The target is a single-stranded DNA-binding protein from Erysipelotrichaceae, or possibly one domain of it. The site spans several strands and their adjoining loops, mixing acidic and basic side chains with a few hydrophobic ones.

Target sequence: MNLVVLMGTLKVKPVLKESTQGNYYAEAKLEIERVGCESIKDEITITILNELAKEFVKEARENQMVAVKGMIHSDDGDYELIANKISFLS

The starting binder, an antibody Fv: VH: EVQLVQSGAEVKKPGASVKVSCKASGYGLANAELYWVRQAPGQGLEWIGEILVYLGIINFNEKFKSRATLTVDTSTSTAYLELSSLRSEDTAVYYCARKGEHSYWGQGTLVTVSS VL: DIQMTQSPSSLSASVGDRVTITCKASQNVYDELAWFQQKPGKAPKGLIRSASRLVSGVPSRFSGSGSGTDFTLTISSLQPEDFATYYCQQSDDFPNTFGQGTKVEIK

A model of the two together, with the target as the first chain:
């Protein structure tokens, strides 16, 4: 099972991108307080695809808290969260 | 260890097409982020485009968008760059590269376009 | 297109010298900055990714720093094998542009 759940703050309004093939996607950076040490913040990039990306970018605002459910992709030491569901909490 | 092995040098006439292959060994391409770069003789590096194989996303430098095609055959672990309507200014060494912790590069493929 | 400007365009140095190369982006590229080394007749070789993360297998004398628009590659003690051309590249926006290169020559 490959399942990740994050809750964090959008520090910057994400931008919708269009690939050369005409598919839509977005990348967003989430600021996440580390469990057990709130003074430490991690920044996690998430990737959102297609219709979810269009809906996300349309509704997203700077400094908005979101919950993300997705999966981790990895290749050669790089990790990327691919979002399956996003909920706005604020 | 991953190696990216590219096809051999090509000589082409203006207006032709070229297809450069980039074969990965030791590690398949199904999860890879690959990009292509070229270097004209005595010049710097120019980014052509990328293919995010896992996501099915392809992005090009607008300069090449109308003439370039990027594909990957995951069953043979081979990526391809095809560039059509060649001009003399397309003469360069073409490189494939894989993003990541090791930053793998192919050895380069010289494409010469001359009349 | 985001312009990447390297300084200096070339330099001469001796083995053991500390070498600093700078790269300036025409707009914020956050930490989406990589450094590459290229020797004549060879493919580029990755050195630094994400502004400051060492590529696997690269000697620790190489380091990168900076964020936003100003970035630095430092070689703490130049070795004979370090004479090459160095390029920075941003990957924040398309096209993922390279700097013009910095040639490091042996004195």
């Amino acid at each position: 099972m490959n399942l990740v759940v994050l809750m964090g703050t959008l520090k910057v309004k994400p931008v919708l991108k269009e690939s050369t093939q005409g598919n839509y996607y977005a990348e967003a950076k989430l600021e996440i307080e580390r469990v057990g040490c709130e003074s430490i913040k991690d920044e996690i990039t998430i990737t959102i695809l297609n219709e979810l990306a269009k809906e996300f970018v349309k509704e997203a605002r700077e400094n908005q808290m979101v919950a993300v459910k997705g999966m981790i992709h990895s290749d050669d030491g790089d990790y990327e969260l691919i979002a399956n569901k996003i909920s706005f909490l604020s | 260890e991953v190696q990216l092995v590219q096809s051999g040098a090509e000589v082409k006439k203006p207006g032709a097409s070229v297809k450069v292959s980039c074969k990965a060994s030791g590690y398949g391409l199904a999860n890879a982020e690959l990009y292509w770069v070229r270097q004209a003789p005595g010049q710097g590096l120019e980014w052509i485009g990328e293919i995010l194989v896992y996501l099915g996303i392809i992005n090009f430098n607008e300069k090449f968008k109308s003439r370039a095609t990027l594909t990957v055959d995951t069953s043979t672990s081979t990526a391809y760059l095809e560039l059509s309507s060649l001009r003399s200014e397309d003469t360069a060494v073409y490189y494939c590269a894989r993003k990541g912790e090791h930053s793998y590069w192919g050895q380069g493929t010289l494409v010469t376009v001359s009349s | 297109d985001i312009q990447m400007t390297q300084s200096p365009s070339s330099l001469s140095a001796s083995v053991g010298d500390r070498v600093t190369i700078t790269c300036k982006a025409s707009q914020n590229v956050y930490d989406e900055l990589a450094w590459f080394q290229q020797k004549p007749g060879k493919a580029p070789k990755g050195l630094i990714r994400s502004a400051s993360r060492l590529v696997s297998g690269v000697p620790s004398r190489f380091s990168g720093s900076g964020s936003g628009t100003d970035f630095t590659l430092t070689i703490s003690s130049l070795q004979p094998e370090d004479f090459a051309t160095y390029y920075c590249q941003q990957s924040d926006d398309f096209p993922n542009t390279f700097g013009q290169g910095t040639k490091v020559e042996i004195k």

All structures and outcomes here are computed rather than measured, so each verdict on binding is a prediction from a modeled interface. Numbering runs sequentially along each chain. Binder residues are marked heavy or light, and unmarked residues belong to the target.

Round 1 applies heavy N31D/light D92Y to the starting design. Heavy Asn31 rests against His73 and Asp75, with a backbone hydrogen bond to His73, while light Asp92 only grazes Lys17. The pair is predicted to improve binding and becomes the running best. Heavy Asp31 adds a side-chain hydrogen bond to His73. Light Tyr92 lies against Val12 and Val15, bonds to the Lys13 backbone and engages Lys17 through its own backbone. Covering the valines with a ring plausibly helps, though either substitution could contribute.

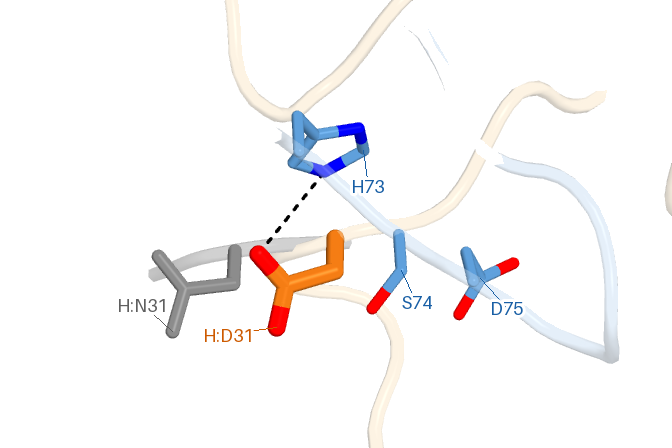
Heavy N31D near His73, Ser74 and Asp75, with the old side chain gray, the new one orange and target residues blue. Dashes in these pictures mark polar contacts in a single prediction; the text follows the consensus of the predictions, so the two can differ.

Round 2 tries heavy E101A/light Y92D. Heavy Glu101 holds Asp76 through backbone hydrogen bonds and touches Gly77, and light Tyr92 covers the valines. This is predicted to impair binding and is dropped. Heavy Ala101 keeps the backbone bonds, but light Asp92 hardly reaches the target, making the missing tyrosine the likelier cause.

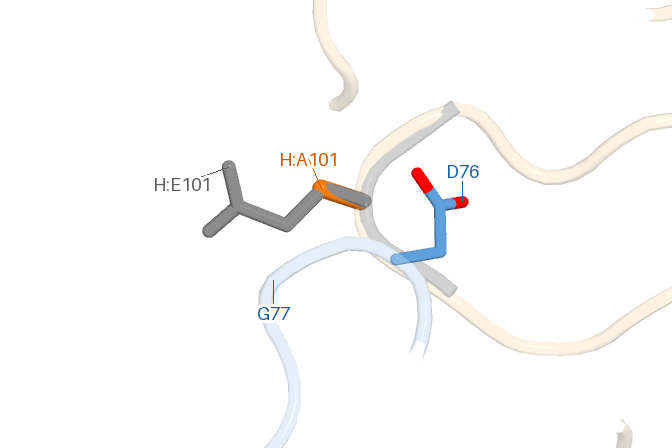
Heavy E101A beside Asp76 and Gly77, with the old binder superimposed on the new pose.

In round 3, heavy G100D/light Y30H replaces a glycine skirting Asp76 and Asp78 and a tyrosine contacting Val12, Lys13 and Glu62. The pair is predicted to impair binding greatly and is discarded. No reliable pose emerges, so contacts cannot explain the result, although repulsion between the new aspartate and the acidic loop is conceivable.

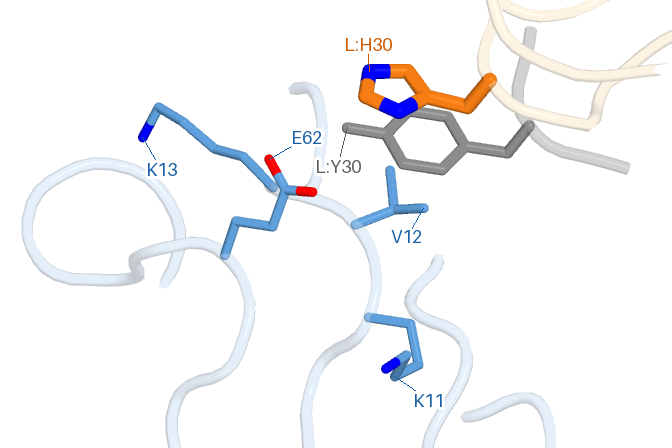
Light Y30H with Lys11, Val12, Lys13 and Glu62.

Round 4 tests heavy I58V/light R53I. Heavy Ile58 meets Thr20 and Gln21 through both packing and backbone hydrogen bonds, while light Arg53 brushes Gly77 and Asp78. Predicted to impair binding, the pair is set aside. Heavy Val58 retains the bonds but loses the packing, and light Ile53 finds no lasting partner. Reduced packing or less positive charge near Asp78 could be responsible.

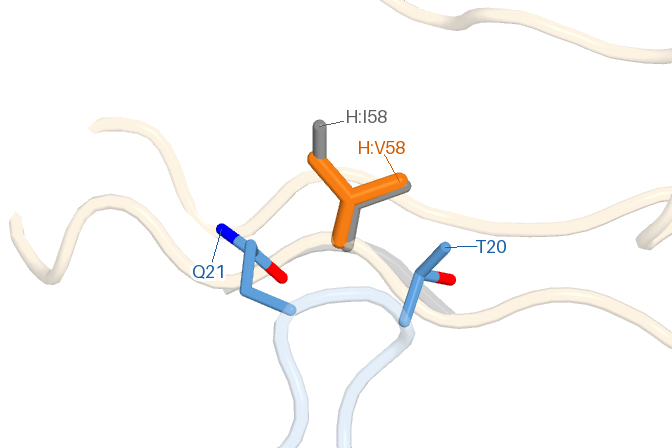
Heavy I58V beside Thr20 and Gln21.

Round 5 makes heavy R98S/heavy G100R. Heavy Arg98 forms a salt bridge with Asp75, and heavy Gly100 borders the same acidic loop. The change is predicted to impair binding, so the running best stands. Heavy Ser98 bonds to Asp76, and heavy Arg100 pairs with Asp78 and Glu80. These gains apparently fail to repay the losses, which include the Asp75 salt bridge and the backbone-to-backbone bond between heavy Glu101 and Asp76.

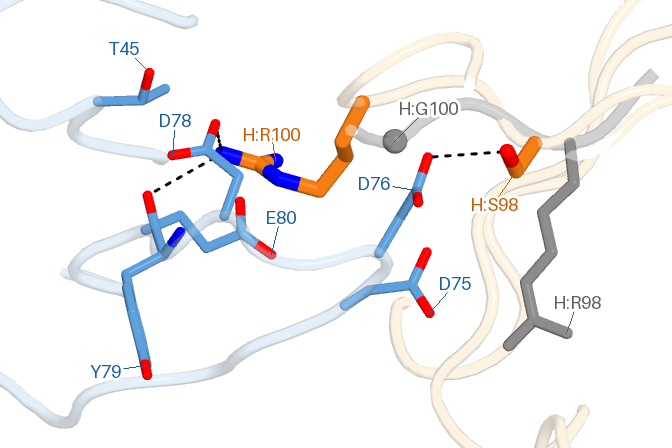
Heavy R98S/heavy G100R among Asp75, Asp76, Asp78, Tyr79 and Glu80.

Round 6 brings heavy Y54F/light D31W. Heavy Tyr54 touches His73 and hydrogen-bonds to Glu80, while light Asp31 pairs with Lys29 close to Glu43. The substitutions are predicted to impair binding severely and are not kept. Heavy Phe54 sits against Met71, His73 and Ile82 but has no hydroxyl for Glu80, and light Trp31 merely skims Lys29. Losing both polar links may account for the decline.

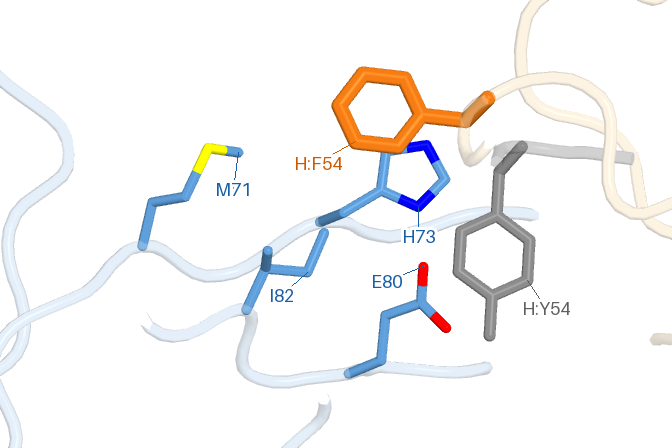
Heavy Y54F with Met71, His73, Glu80 and Ile82.

In round 7, heavy G100Q/light F94I changes the glycine beside the acidic loop and a phenylalanine resting on Lys17. This is predicted to impair binding greatly, and neither is retained. Heavy Gln100 bonds to Asp75, but heavy Glu101 loses its backbone hold on Asp76, and light Ile94 scarcely reaches Lys17. A side chain at heavy position 100 may displace the neighboring backbone.

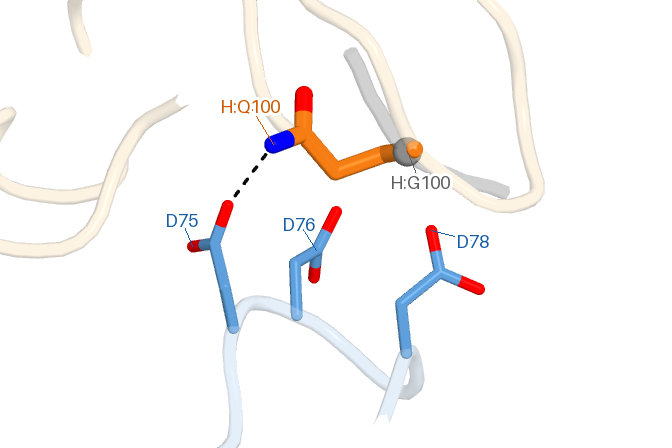
Heavy G100Q near Asp75, Asp76 and Asp78.

Round 8 tries heavy L52R/light F94L. Heavy Leu52 has no consistent contact, and light Phe94 leans on Lys17. The pair is predicted to improve binding and joins the running best. Heavy Arg52 forms salt bridges with Glu27 and Glu80, while light Leu94 preserves the Lys17 contact. Placing a positive charge between two acids probably drives the gain, even though heavy Tyr54 gives up its bond to Glu80.

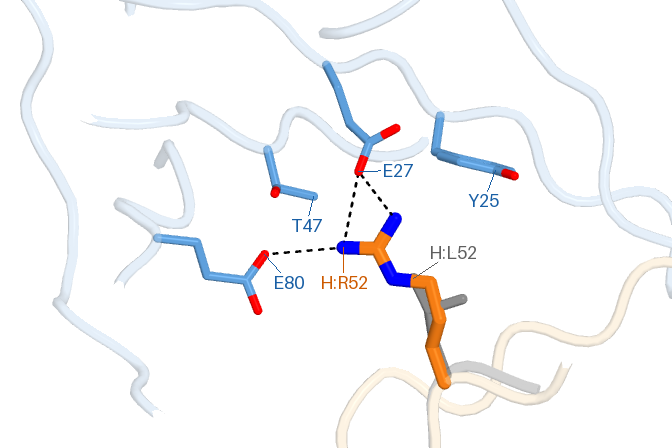
Heavy L52R with Tyr25, Glu27, Thr47 and Glu80.

Round 9, heavy R52Y/light Y92D, replaces the arginine between those glutamates and the tyrosine over Val12 and Val15. It is predicted to impair binding sharply and is discarded. Heavy Tyr52 has no stable partner, light Asp92 makes only glancing contacts, and light Asp31 loses its salt bridge to Lys29. The design seems to have lost anchors on both chains.

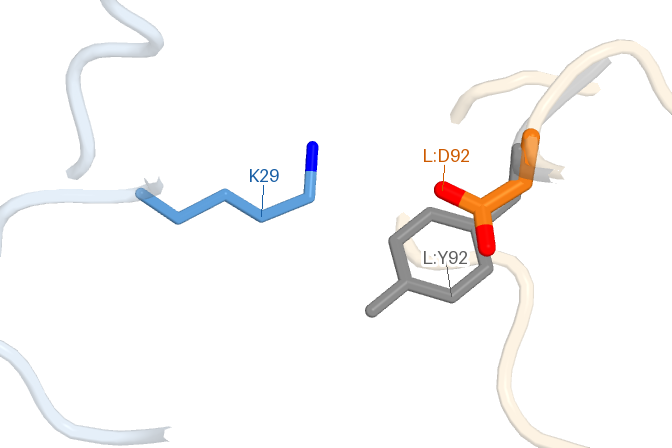
Light Y92D near Lys29, with the old binder superimposed on the new pose.

Round 10 tests heavy D31Y/heavy Y54F. Heavy Asp31 hydrogen-bonds to His73 and touches Asp75, and heavy Tyr54 now lies on Met71, His73 and Ile82. The pair is predicted to impair binding and is dropped. Both new rings keep the existing packing, but the His73 hydrogen bond disappears. That loss is a plausible cause, although the missing hydroxyl at heavy position 54 may also matter.

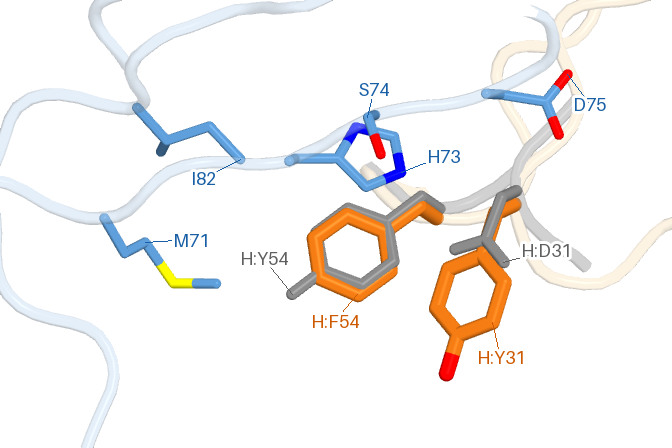
Heavy D31Y/heavy Y54F around Met71, His73, Asp75 and Ile82.

In round 11 the substitutions are heavy A32E/heavy N59T. Heavy Ala32 just reaches Asp75, and heavy Asn59 hydrogen-bonds to Tyr25. Together they are predicted to impair binding, leaving the running best as it is. Heavy Thr59 touches Ser19 and Tyr25 without that bond. Heavy Glu32 puts negative charge beside Asp75, and the repulsion may explain why neighboring heavy Asp31 loses its contacts.

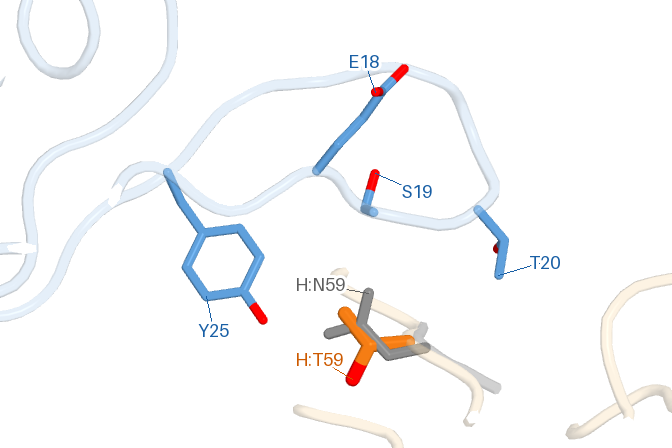
Heavy N59T with Glu18, Ser19, Thr20 and Tyr25.

Round 12 makes heavy G56N/heavy Y104R. Heavy Gly56 bonds to Gln21 through its backbone, and heavy Tyr104 grazes Asp76. Binding is predicted to stay about the same, and the pair is not adopted. Heavy Asn56 keeps the backbone bond, and heavy Arg104 gains a salt bridge with Asp76. The cost of drawing those charges out of water may cancel their attraction.

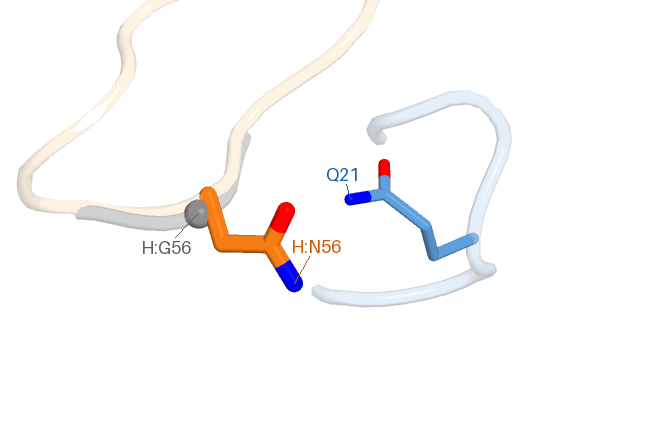
Heavy G56N beside Gln21.

Round 13 introduces heavy N59K/heavy H102N. Heavy Asn59 bonds to Tyr25, while heavy His102 grips Asp76 with both backbone and side chain. The change is predicted to impair binding greatly and is set aside. Heavy Asn102 reproduces the histidine's contacts. Heavy Lys59 still bonds to Tyr25 but approaches Lys17, so repulsion between the lysines is the more apparent explanation.

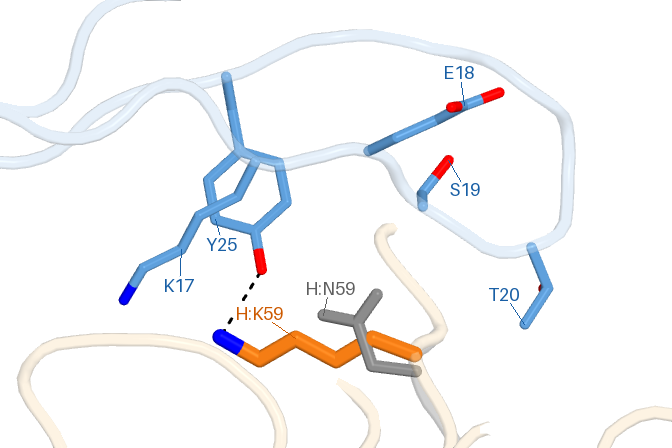
Heavy N59K among Lys17, Ser19, Thr20 and Tyr25.

Round 14 tries heavy A32Y/heavy E101H. Heavy Ala32 sits at the edge of Asp75, and heavy Glu101 lies along Asp76 and Gly77, near the like-charged Asp78. The pair is predicted to impair binding severely and is not kept. Heavy His101 retains the backbone bonds but sheds the packing, while heavy Tyr32 finds no steady partner. Heavy Asp31 again loses its His73 bond, suggesting that larger residues next door disturb it.

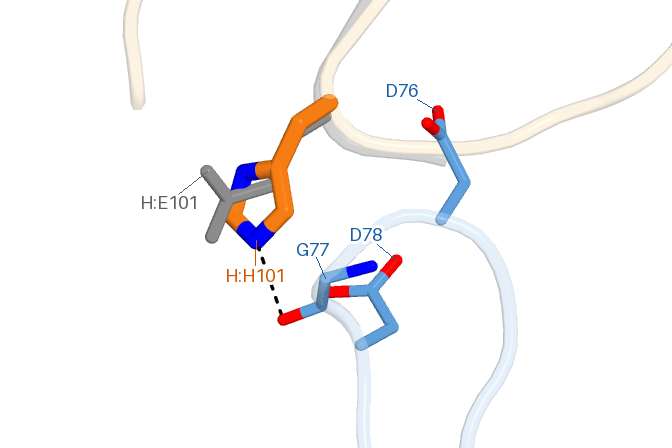
Heavy E101H beside Asp76, Gly77 and Asp78.

In round 15, heavy E33N/heavy K99N neutralizes two residues with only marginal contact, the first with Asp75 and the second with Asp75, Asp76 and Asp78. This is predicted to impair binding, and the running best stands. Both asparagines remain peripheral, so local contacts explain little. The effect may be indirect, since light Tyr30 leaves Val12 and Glu62, and light Asp31 loses its salt bridge.

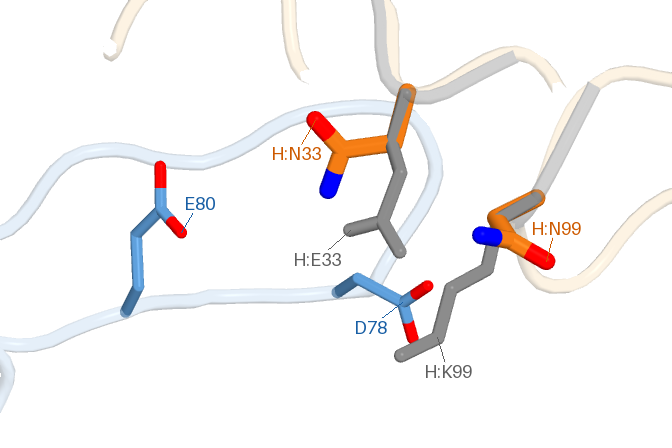
Heavy E33N/heavy K99N near Asp78 and Glu80, with the old binder superimposed on the new pose.

Round 16 tests heavy G100A/light D93Y. Heavy Gly100 skirts Asp76 and Asp78, and light Asp93 brushes Val15 and Lys17. Predicted to impair binding, the pair is dropped. Light Tyr93 adds little contact, and heavy Ala100 presses against Asp76 while heavy Glu101 loses its backbone bonds there. Even a methyl group may disrupt this pairing enough to outweigh contacts gained elsewhere.

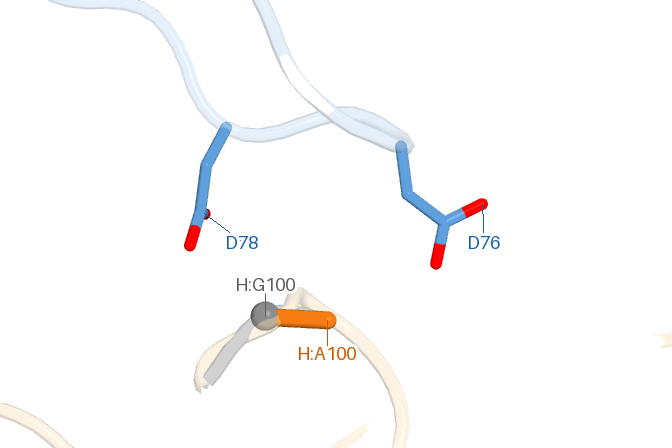
Heavy G100A with Asp76 and Asp78.

Round 17 brings heavy I57L/light N96Y. Heavy Ile57 rests on Tyr25, and light Asn96 has no regular contact. The pair is predicted to improve binding and enters the running best. Heavy Leu57 stays on Tyr25, while light Tyr96 hydrogen-bonds to Lys17. The tyrosine's longer reach likely helps, but heavy Tyr27 also gains a bond to Asp75, and neither substitution is tested alone.

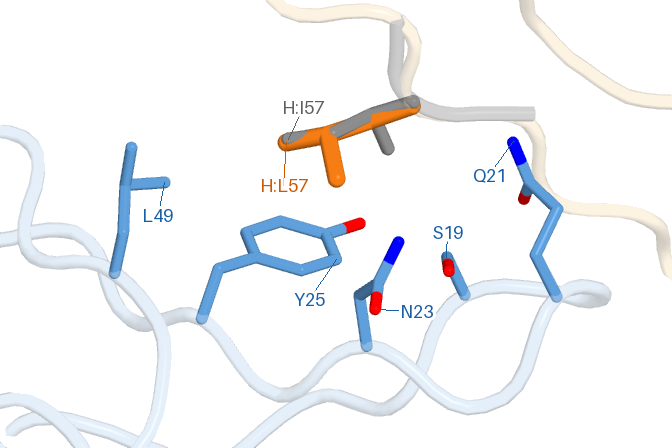
Heavy I57L among Ser19, Gln21, Asn23, Tyr25 and Leu49.

The overall best design carries heavy N31D/L52R/I57L and light D92Y/F94L/N96Y, a combination predicted to improve binding greatly over the start. Its interface is modeled with confidence.

Final sequence: VH: EVQLVQSGAEVKKPGASVKVSCKASGYGLADAELYWVRQAPGQGLEWIGEIRVYLGLINFNEKFKSRATLTVDTSTSTAYLELSSLRSEDTAVYYCARKGEHSYWGQGTLVTVSS VL: DIQMTQSPSSLSASVGDRVTITCKASQNVYDELAWFQQKPGKAPKGLIRSASRLVSGVPSRFSGSGSGTDFTLTISSLQPEDFATYYCQQSYDLPYTFGQGTKVEIK

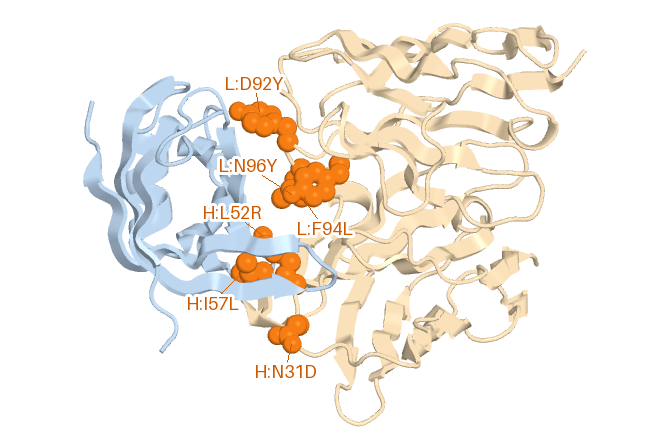
The whole final complex, with the target pale blue, the binder pale orange and side chains that differ from the start as orange spheres.

Because substitutions come in pairs, the preferences of single positions remain inferences. On the target's acidic side, the predictions favor well-placed positive charge: heavy Arg52 between Glu27 and Glu80, heavy Arg98 at Asp75, and heavy Lys99 and light Arg49 at Asp78. They also favor glycine at heavy position 100, which appears to let heavy Glu101 pair its backbone with Asp76 alongside heavy His102.

Across the strands, they favor hydrogen bonds from heavy Asp31 to His73 and from neutral heavy Asn59 to Tyr25. Packing comes from heavy Tyr54 over Met71, His73 and Ile82, and from aliphatic heavy Leu57 on Tyr25, while the heavy Ile58 backbone holds Thr20. On the lysine-rich side, the favored set is tyrosines at light positions 30, 92 and 96, light Leu94 against Lys17, and acidic light Asp31 at Lys29.

The predictions argue against bulk at heavy position 32, positive charge beside Lys17, negative charge crowding Asp75, and new side-chain contacts bought at the expense of the backbone pairing with Asp76.